# Fitting a nanobody to a redoxin domain-containing protein

An arginine stood at the end of a target helix, its positive charge about one turn from a glutamate and close to a patch of small, nonpolar side chains. This site belonged to a redoxin domain-containing protein from a Rhodocyclaceae bacterium, and the binder was a 119-residue nanobody. All structures and changes in binding described here came from computation, not experiment.

Target sequence: MAPLRPMLIRPFACMLVAMLAGGCGSNPAVGDIYTEWDRAGGCGSGDTRPWGVSVGGAALGPCMFPGRFLWITYDALWCNNCERQLQASADAARRAPESSVFVVVVGGGHHVHQAATAADLQARARHFELDPLHVVSEGVTQRMLPQHALIGPDGHTWLRHVGELDADAMLATVEAFQRGNRQPPSFSR

Starting nanobody: QVQLAETGGGLVQPGGARTLSCAASESISNLFVMGWYRQAPGKPRELVAEILVIGIALYGDSLKGRFTISRDNAANTVNLQMNNLAPEDTALYYCNARRYRRGERYEYWGQGTQVTVSS

A model of the two together, with the target as the first chain:
């Protein structure tokens, strides 16, 4: 068994100081944890290859939405703090303009070192009323959860955020980035 | 209704600095995009800077590096630090805020504060 547990200190360990709402230590900086979904280098020219298959059976990957904003909510089945986030992400997805797509990427099953099964993902999508075409597993990833990324229409990562966001905050953020005279922030990694 | 009050305008020499402040009548701690726009005589209103409730600052095209926007949740203000001011920065500067609530978008404007850069 890999010694990843000390690095990712189980979410319940953050509750030692107080209730979940205010008891965790300092959050990591934006962009501290990466995967292929939100890498700093972005998408190559013409890259539309999928990184996985969604619950609904469609190929899904971070580079498959050129010209649109892609909001990624990172989740895991072991993450109790993520339930309110998935409710908010589902609400944001229903209210979002067609110029943006909301996706849930699941990085763990019922245990911190297991991937979610297809049946687990289906149950999760159903429970939180997520679009099954936009729910996918990334296997096992040790993230601070909940976590988000925004991929711009250019295929580059424009936002990384650790922490809970309600639907209004997510939609307000997308609107601010959709204004056409901004440059996205640059990430070192 | 949210009311926005700008302060900090006035006359400044070229190369000088100035800080604008925008006070809000209600809490700015959640779900706001707040920022500054400016309008010079005979020109359209343009974005200067805005800051998201999640702390990310966005700037107009050529203003990054000279201007800095910040949020002070305790004072309930959004501030614009302007450095190395030039005559082309002369304009009426407006505070703007946006709130999203249950699918509805609300936008608020201050009355503006004049910044004049002249010798």
């Amino acid at each position: 068994m890999a010694p990843l547990r000390p690095m990712l200190i189980r979410p319940f360990a953050c509750m030692l100081v107080a209730m979940l709402a205010g008891g965790c230590g300092s959050n990591p900086a934006v962009g501290d944890i990466y995967t292929e979904w939100d890498r700093a280098g972005g998408c190559g020219s013409g890259d539309t290859r999928p990184w996985g298959v969604s619950v609904g059976g469609a190929a899904l990957g971070p580079c498959m939405f050129p010209g649109r904003f892609l909001w990624i909510t990172y989740d895991a089945l072991w993450c109790n703090n993520c339930e309110r986030q998935l409710q908010a992400s589902a609400d944001a997805a229903r209210r979002a303009p067609e110029s943006s797509v909301f996706v849930v990427v699941v990085g763990g099953g019922h245990h911190v070192h297991q991937a979610a099964t297809a049946a687990d993902l289906q149950a999760r999508a159903r429970h939180f009323e997520l679009d099954p075409l936009h729910v996918v597993s990334e296997g096992v990833t040790q993230r601070m959860l909940p976590q988000h990324a925004l991929i711009g229409p250019d295929g580059h990562t424009w936002l990384r955020h650790v922490g809970e966001l309600d639907a209004d905050a997510m939609l307000a953020t997308v609107e601010a980035f959709q204004r056409g005279n901004r440059q996205p922030p640059s990430f070192s990694r | 209704q949210v009311q926005l009050a700008e302060t900090g305008g006035g006359l400044v020499q070229p190369g000088g600095a100035r800080t604008l402040s925008c006070a809000a009548s209600e809490s700015i701690s959640n779900l706001f995009v707040m920022g500054w726009y400016r309008q010079a005589p005979g020109k359209p209103r343009e974005l200067v800077a805005e800051i998201l409730v999640i702390g990310i600052a966005l700037y107009g095209d050529s203003l990054k590096g000279r201007f800095t926007i910040s949020r002070d949740n305790a004072a309930n203000t959004v501030n614009l630090q302007m450095n190395n001011l030039a005559p082309e920065d002369t304009a009426l500067y407006y505070c703007n805020a946006r709130r999203y609530r249950r699918g509805e978008r609300y936008e608020y404007w201050g009355q503006g504060t004049q910044v004049t850069v002249s010798s």

Residues are numbered sequentially along each chain, not by an antibody convention. Initially, the binder's CDR2 lay against target Leu159, His161, Thr173, Ala176 and Phe177, while CDR3 met the helix around Asp168 to Glu175. Binder Tyr37 and Glu50 engaged that arginine, Arg179. Each step mutated the baseline, meaning the best design so far.

## Step 1: L52F

L52F was predicted to loosen binding. Binder Leu52, in CDR2, had packed against target Thr173 and Ala176, but the variant could not be placed reliably. A rigid aromatic ring may have been too bulky so close to the helix.

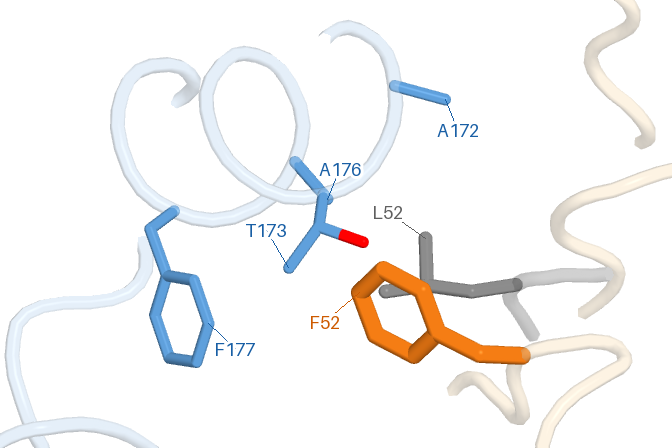
L52F beside target Ala172, Thr173, Ala176 and Phe177, with the old side chain gray, the new one orange and target residues blue, as in all close-ups. Only one of the repeated predictions is pictured each time, with dashes for its possible hydrogen bonds; the text counts only contacts that most of the models share.

## Step 2: L58F + G103S

With L58F + G103S, predicted affinity fell. Binder Leu58 in CDR2 had rested on target Ala176, Phe177 and Arg182, while Gly103 in CDR3 grazed target Arg95 and Asp168. No dependable complex emerged. Either the larger ring or the loss of glycine's backbone freedom could have been responsible.

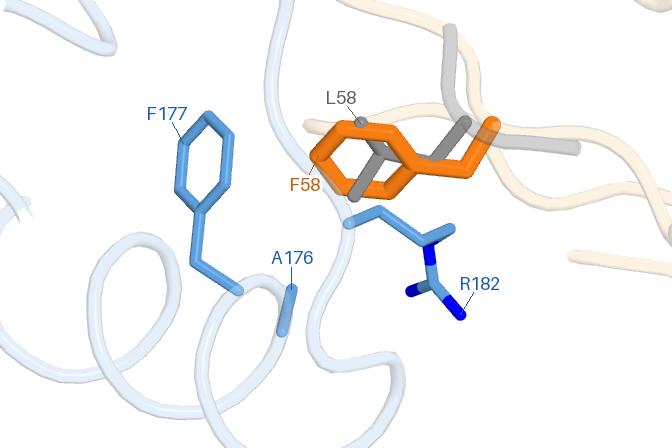
L58F with target Ala176, Phe177 and Arg182.

## Step 3: V33R

V33R came out as a loss in computed binding. Binder Val33, in CDR1, had packed on target Ala172, and the variant's position was uncertain. A long, charged arginine probably suited this small nonpolar contact poorly.

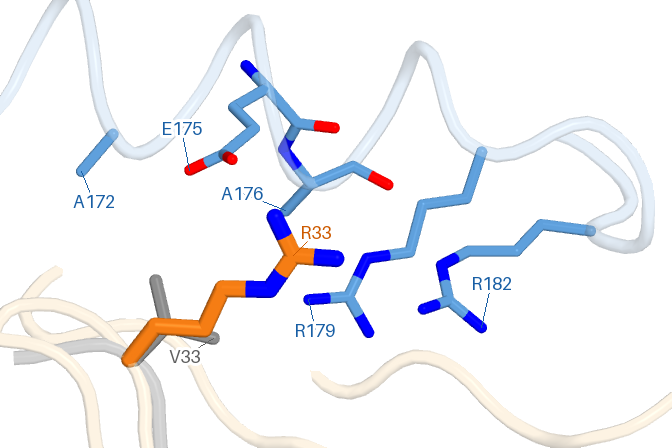
V33R overlaid on the earlier pose, with target Ala172, Glu175, Ala176, Arg179 and Arg182.

## Step 4: Y59P

Y59P signalled a possible drop in modelled affinity. Binder Tyr59 in CDR2 had only brushed target Asn181, so lost contact hardly explained why the variant found no convincing placement. Proline, lacking a backbone amide hydrogen, may have disturbed the binder's own strand.

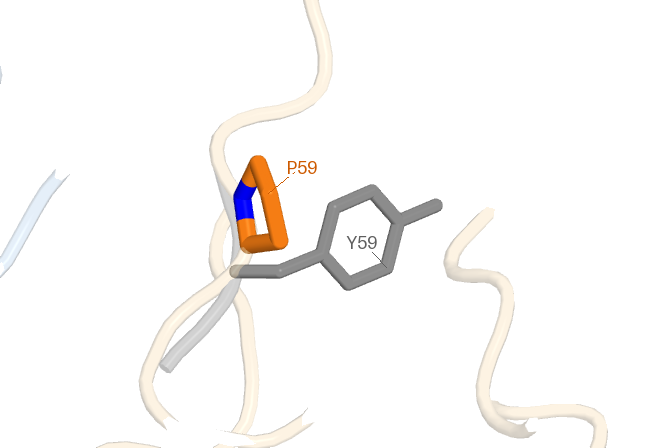
Y59P superimposed on the earlier pose, with no target residue near enough to show.

## Step 5: I56G

The I56G variant was expected to bind more loosely. Binder Ile56 in CDR2 had packed against target Leu159. Glycine removed that side chain and allowed more backbone motion, which may explain why the model settled on no clear arrangement.

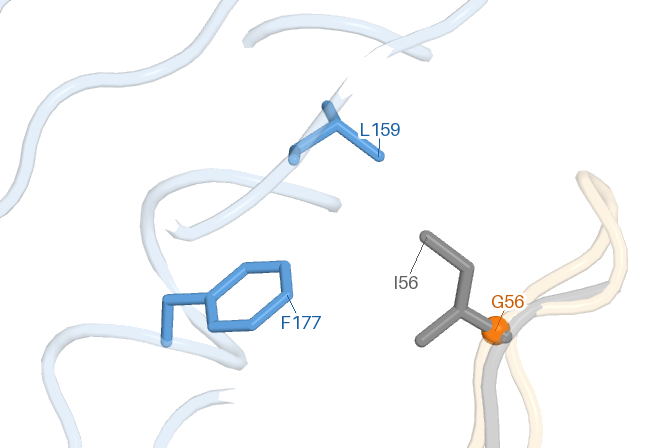
I56G placed on the earlier pose, near target Leu159 and Phe177.

## Step 6: L58F + R98D

Introducing L58F + R98D lowered predicted affinity. Besides again replacing the leucine against target Ala176, Phe177 and Arg182, this reversed the charge of binder Arg98 in CDR3. That arginine had formed a salt bridge with target Glu175 while lying against the like-charged Arg179. Aspartate might have suited Arg179 but repelled Glu175. The complex was unresolved, and neither mutation could be blamed alone.

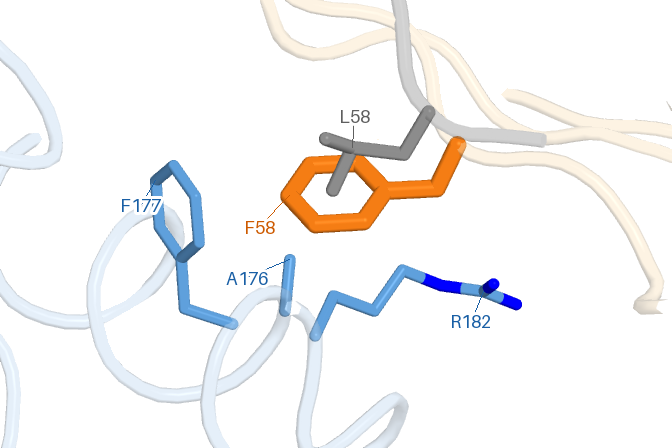
L58F among target Ala176, Phe177 and Arg182.

## Step 7: Y100F

Y100F brought a gain in predicted binding and became the baseline. Binder Tyr100 in CDR3 had packed on target Asp168, Ala172 and Glu175, also hydrogen bonding to Glu175. Phenylalanine gave up that bond, kept Asp168 and Ala172, and reached Leu171. Nonpolar packing apparently mattered more here than the hydroxyl, which is costly to remove from water.

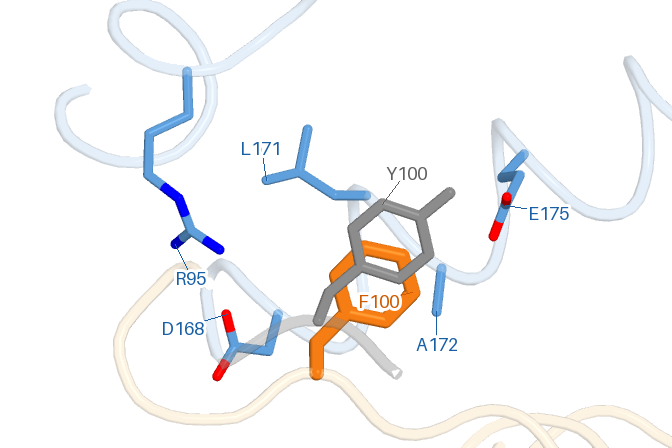
Y100F with target Arg95, Asp168, Leu171, Ala172 and Glu175.

## Step 8: L58I + F100M

L58I + F100M pointed to a large loss of modelled affinity. Binder Leu58 had covered target Ala176 and Phe177, and Phe100 had covered Asp168, Leu171 and Ala172. The variant had no trustworthy binding mode. Both replacements were hydrophobic, so shape was the likelier problem: isoleucine branches nearer the backbone, and methionine lacks a flat ring.

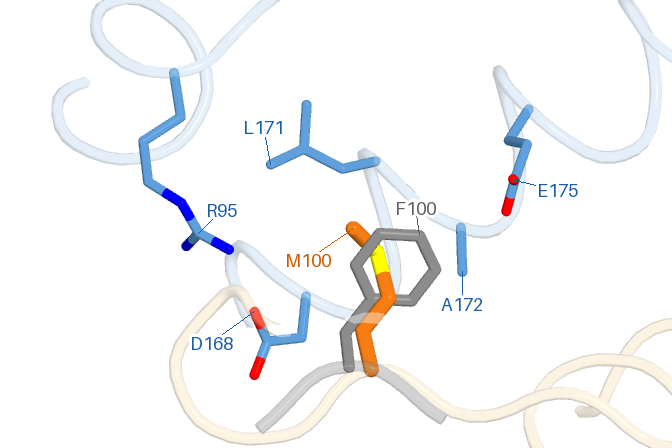
F100M with target Arg95, Asp168, Leu171, Ala172 and Glu175.

## Step 9: V33P + G103R

V33P + G103R was computed to bind less tightly. Binder Val33's slight contact with target Ala172 and Ala176 disappeared, while Arg103 packed on target Arg95, which glycine had only skimmed.

The nanobody also shifted. Its Glu50 gained a salt bridge to target Arg179 and its Arg102 a backbone hydrogen bond to Arg95. However, binder Tyr37 lost its hydrogen bond to Arg179, and Arg98 its salt bridge to Glu175. Those losses may have outweighed the gains.

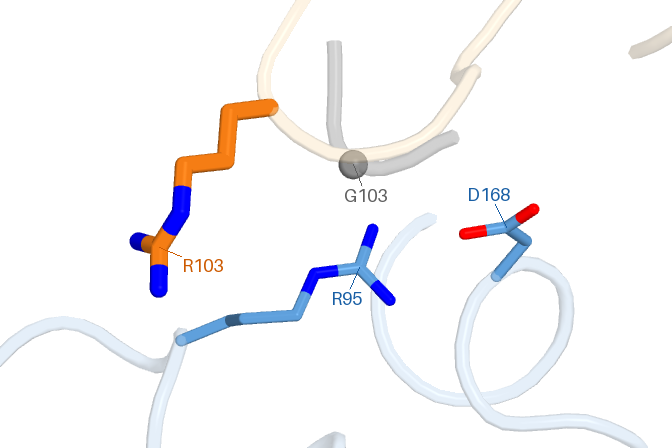
G103R beside target Arg95 and Asp168.

## Step 10: I56P

With I56P, predicted affinity rose, and the mutation was carried forward. Proline touched target Leu159 more lightly than isoleucine had, but its neighbors gained contacts: binder Leu52 with target Phe177, and binder Ile54 with Leu165 and Thr173. Proline may have held CDR2 in a useful shape, which would also fit the loss with flexible glycine.

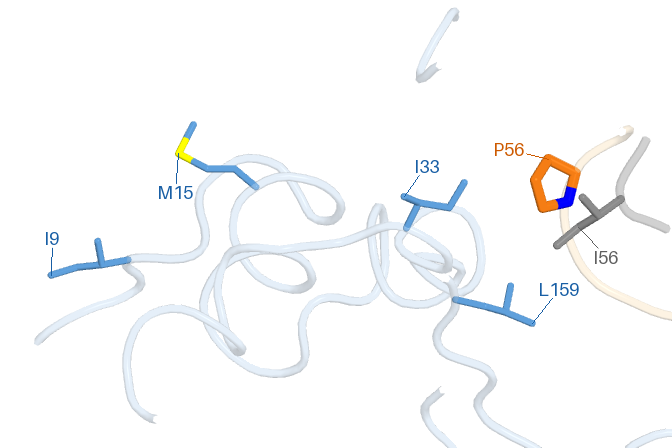
I56P with target Ile9, Met15, Ile33 and Leu159.

## Step 11: E107D

E107D caused a large loss in computed binding. Binder Glu107, in CDR3, had formed a salt bridge with target Arg179 in the baseline, and the variant could not be positioned with confidence. Aspartate kept the charge but was one carbon shorter, perhaps too short to reach.

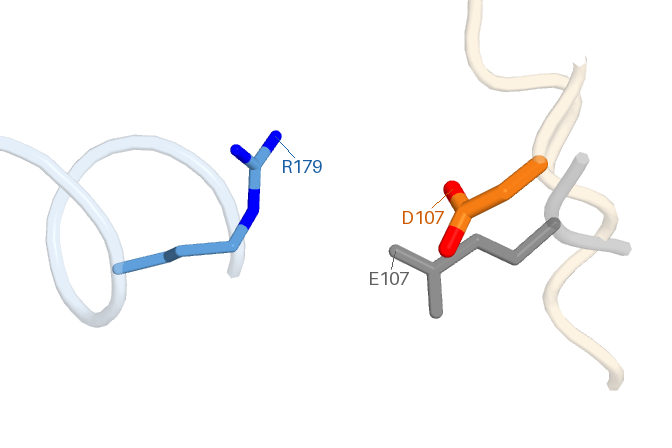
E107D and target Arg179.

## Step 12: A57L

A57L suggested a steep fall in predicted affinity. Binder Ala57 in CDR2 had made no lasting target contact, and the variant gave no reliable complex, so contacts offered no explanation. Leucine might have crowded the loop itself.

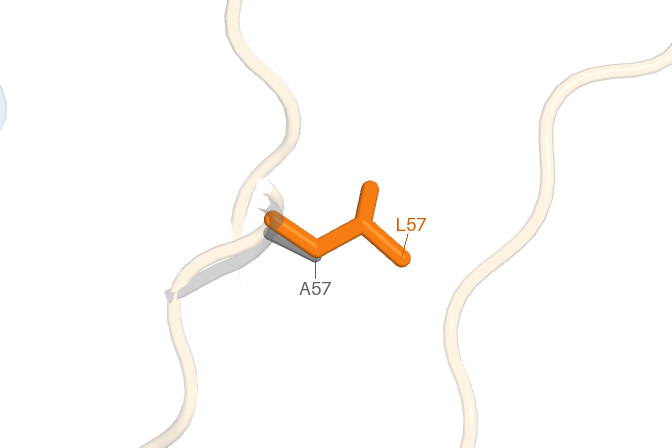
A57L overlaid on the earlier pose, with no target residue close enough to draw.

## Step 13: R101K

The R101K variant was predicted to bind far more loosely. At this CDR3 position, both side chains only grazed target Asp168. Elsewhere, binder Phe32 gained packing on target Asp168, Ala169 and Ala172, but three contacts vanished: binder Leu52 with Phe177, Phe100 with Glu175, and Arg102's backbone hydrogen bond to Asp168. Arginine may have supported the loop arrangement in a way lysine could not.

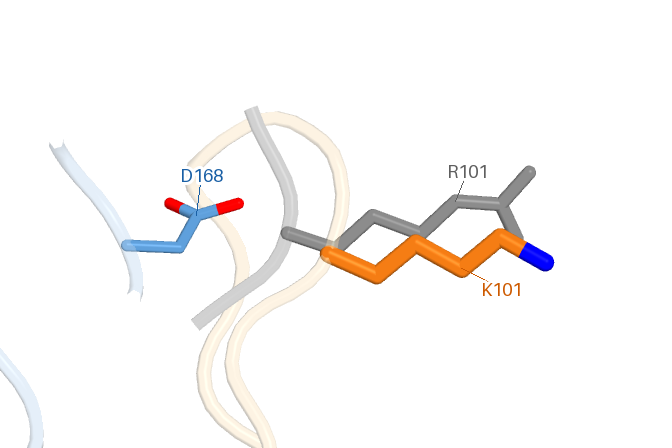
R101K next to target Asp168.

## Step 14: G55K + R102A

With G55K + R102A, modelled affinity dropped sharply. Binder Gly55 in CDR2 had lightly touched target Leu159, and Arg102 in CDR3 had made a backbone hydrogen bond to target Asp168. The new arrangement was uncertain. Alanine can still form backbone bonds, so altered loop shape, from either mutation, was a plausible cause.

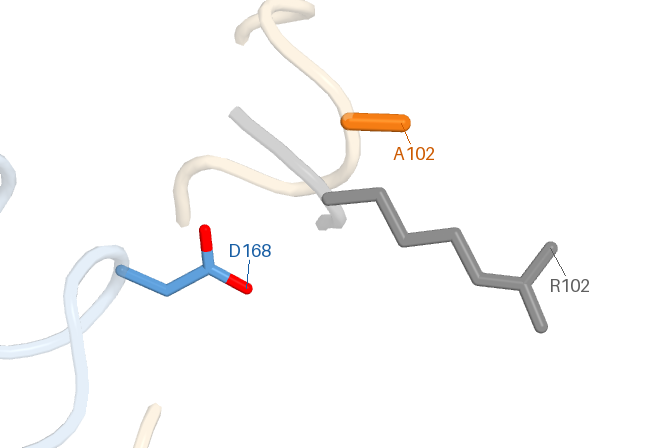
R102A beside target Asp168.

## Step 15: F100Y

F100Y meant a loss in predicted binding. Restoring binder Tyr100 recovered the hydrogen bond to target Glu175 but gave up packing on Leu171 and Glu175. Binder Gly103 also lost a backbone hydrogen bond to target Asp168, although Phe32 gained contact with Asp168, Ala169 and Ala172. The reversal supported the inference that this spot preferred a wholly nonpolar ring.

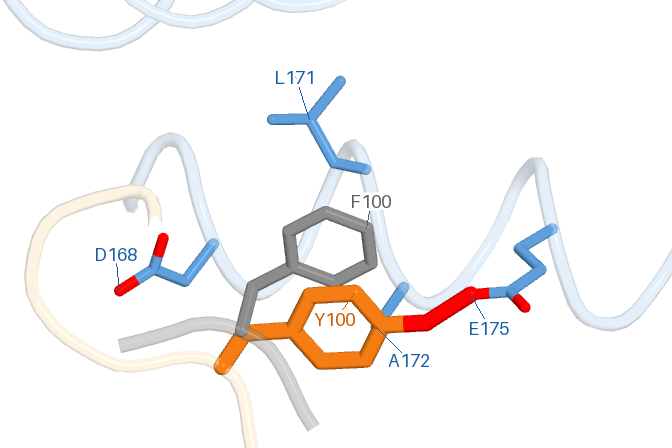
F100Y with target Asp168, Leu171, Ala172 and Glu175.

## Step 16: V33I + E107A

V33I + E107A indicated a large decline in computed affinity. Binder Val33 had packed on target Ala172 and Ala176, and Glu107 had paired with Arg179. No credible placement was found. Losing the salt bridge would fit the E107D result, though the bulkier isoleucine could also have contributed.

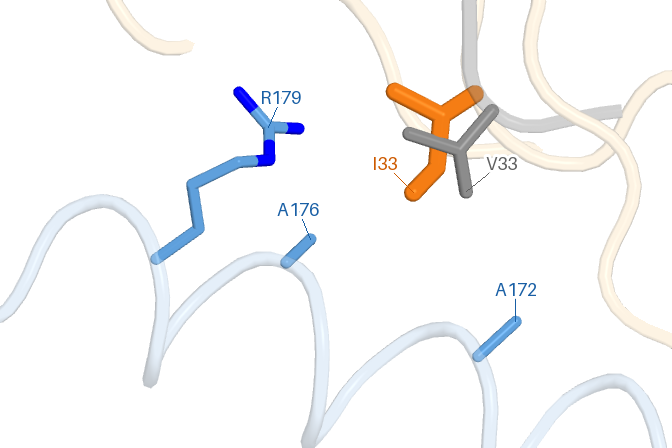
V33I near target Ala172, Ala176 and Arg179.

## Step 17: R105K

R105K was predicted to tighten binding and joined the baseline. Like the arginine before it, binder Lys105 in CDR3 packed against target Glu175, formed a salt bridge with it, and sat near the positive Arg179. Binder Arg98 gained packing on Glu175, while Leu52 lost contact with Ala176. These small changes did not clearly explain the gain, though lysine's smaller tip may have eased crowding.

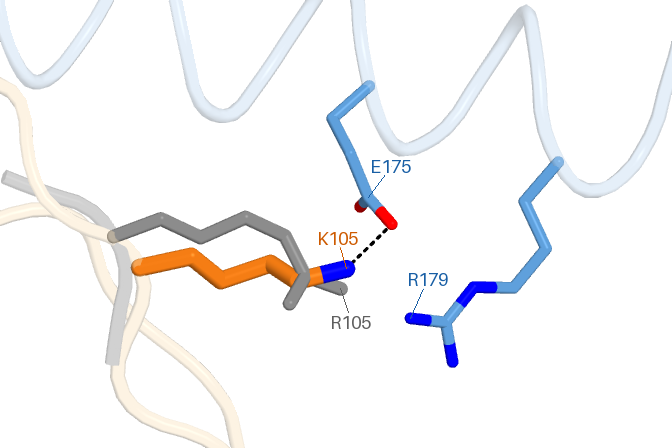
R105K with target Glu175 and Arg179.

## Step 18: L31F + F32H

With L31F + F32H, predicted affinity increased, and both CDR1 mutations were kept. Neither original residue had held a steady target contact in the baseline. Binder Phe31 still made none, but His32 packed on target Asp168, Ala169 and Ala172. Binder Leu52 gained Thr173 and Ala176, while Val53 lost Ala169.

Histidine's polar ring may have suited the acidic Asp168. However, Phe32 had reached the same residues in two losing variants, and neither mutation was tried alone, so the credit stayed with the pair.

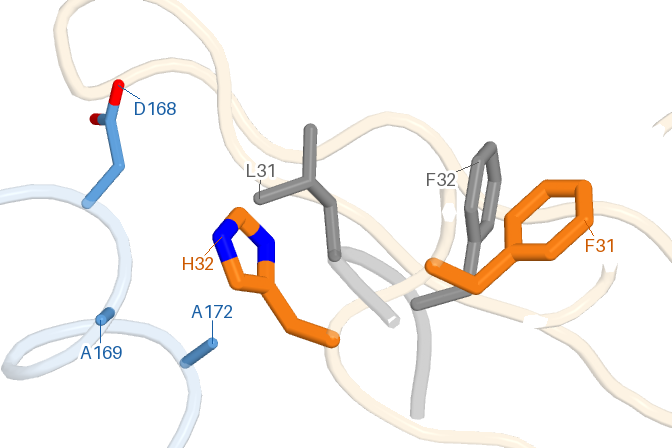
L31F + F32H with target Asp168, Ala169 and Ala172.

## The resulting design

The best design carried L31F + F32H + I56P + Y100F + R105K. It was predicted to bind far better than the starting nanobody, with a confidently modelled interface.

Final sequence: QVQLAETGGGLVQPGGARTLSCAASESISNFHVMGWYRQAPGKPRELVAEILVIGPALYGDSLKGRFTISRDNAANTVNLQMNNLAPEDTALYYCNARRFRRGEKYEYWGQGTQVTVSS

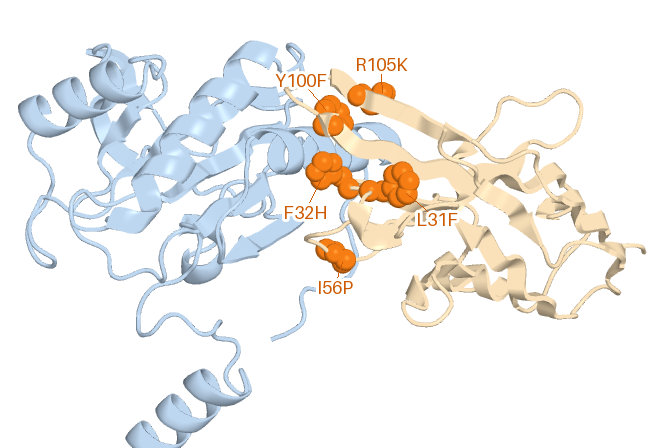
The final complex, with the target pale blue, the binder pale orange and the side chains changed from the start as orange spheres.

## What the predictions favored

Along the target helix, the predictions favored a nonpolar aromatic ring at binder position 100, covering Asp168, Leu171, Ala172 and Glu175. Binder His32 packed alongside, and the backbone of Arg102 and Gly103 hydrogen bonded to target Asp168.

The target's charged pair was best served by complementary partners with enough reach: binder Arg98 and Lys105 for Glu175, and binder Glu107 and Tyr37 for Arg179. On the neighboring, largely nonpolar patch, the favored design used binder Leu52 and Leu58 around target Ala176 and Ile54 against His161, Leu165 and Thr173, with Pro56 beside Leu159, probably stiffening the loop.

The predictions argued against more bulk at binder positions 52 and 57, arginine at 33, glycine at 56, proline at 59, tyrosine at 100 and a shorter acid at 107. Even conservative mutations depended on their setting: replacing arginine with lysine improved predicted binding at position 105 and greatly weakened it at 101.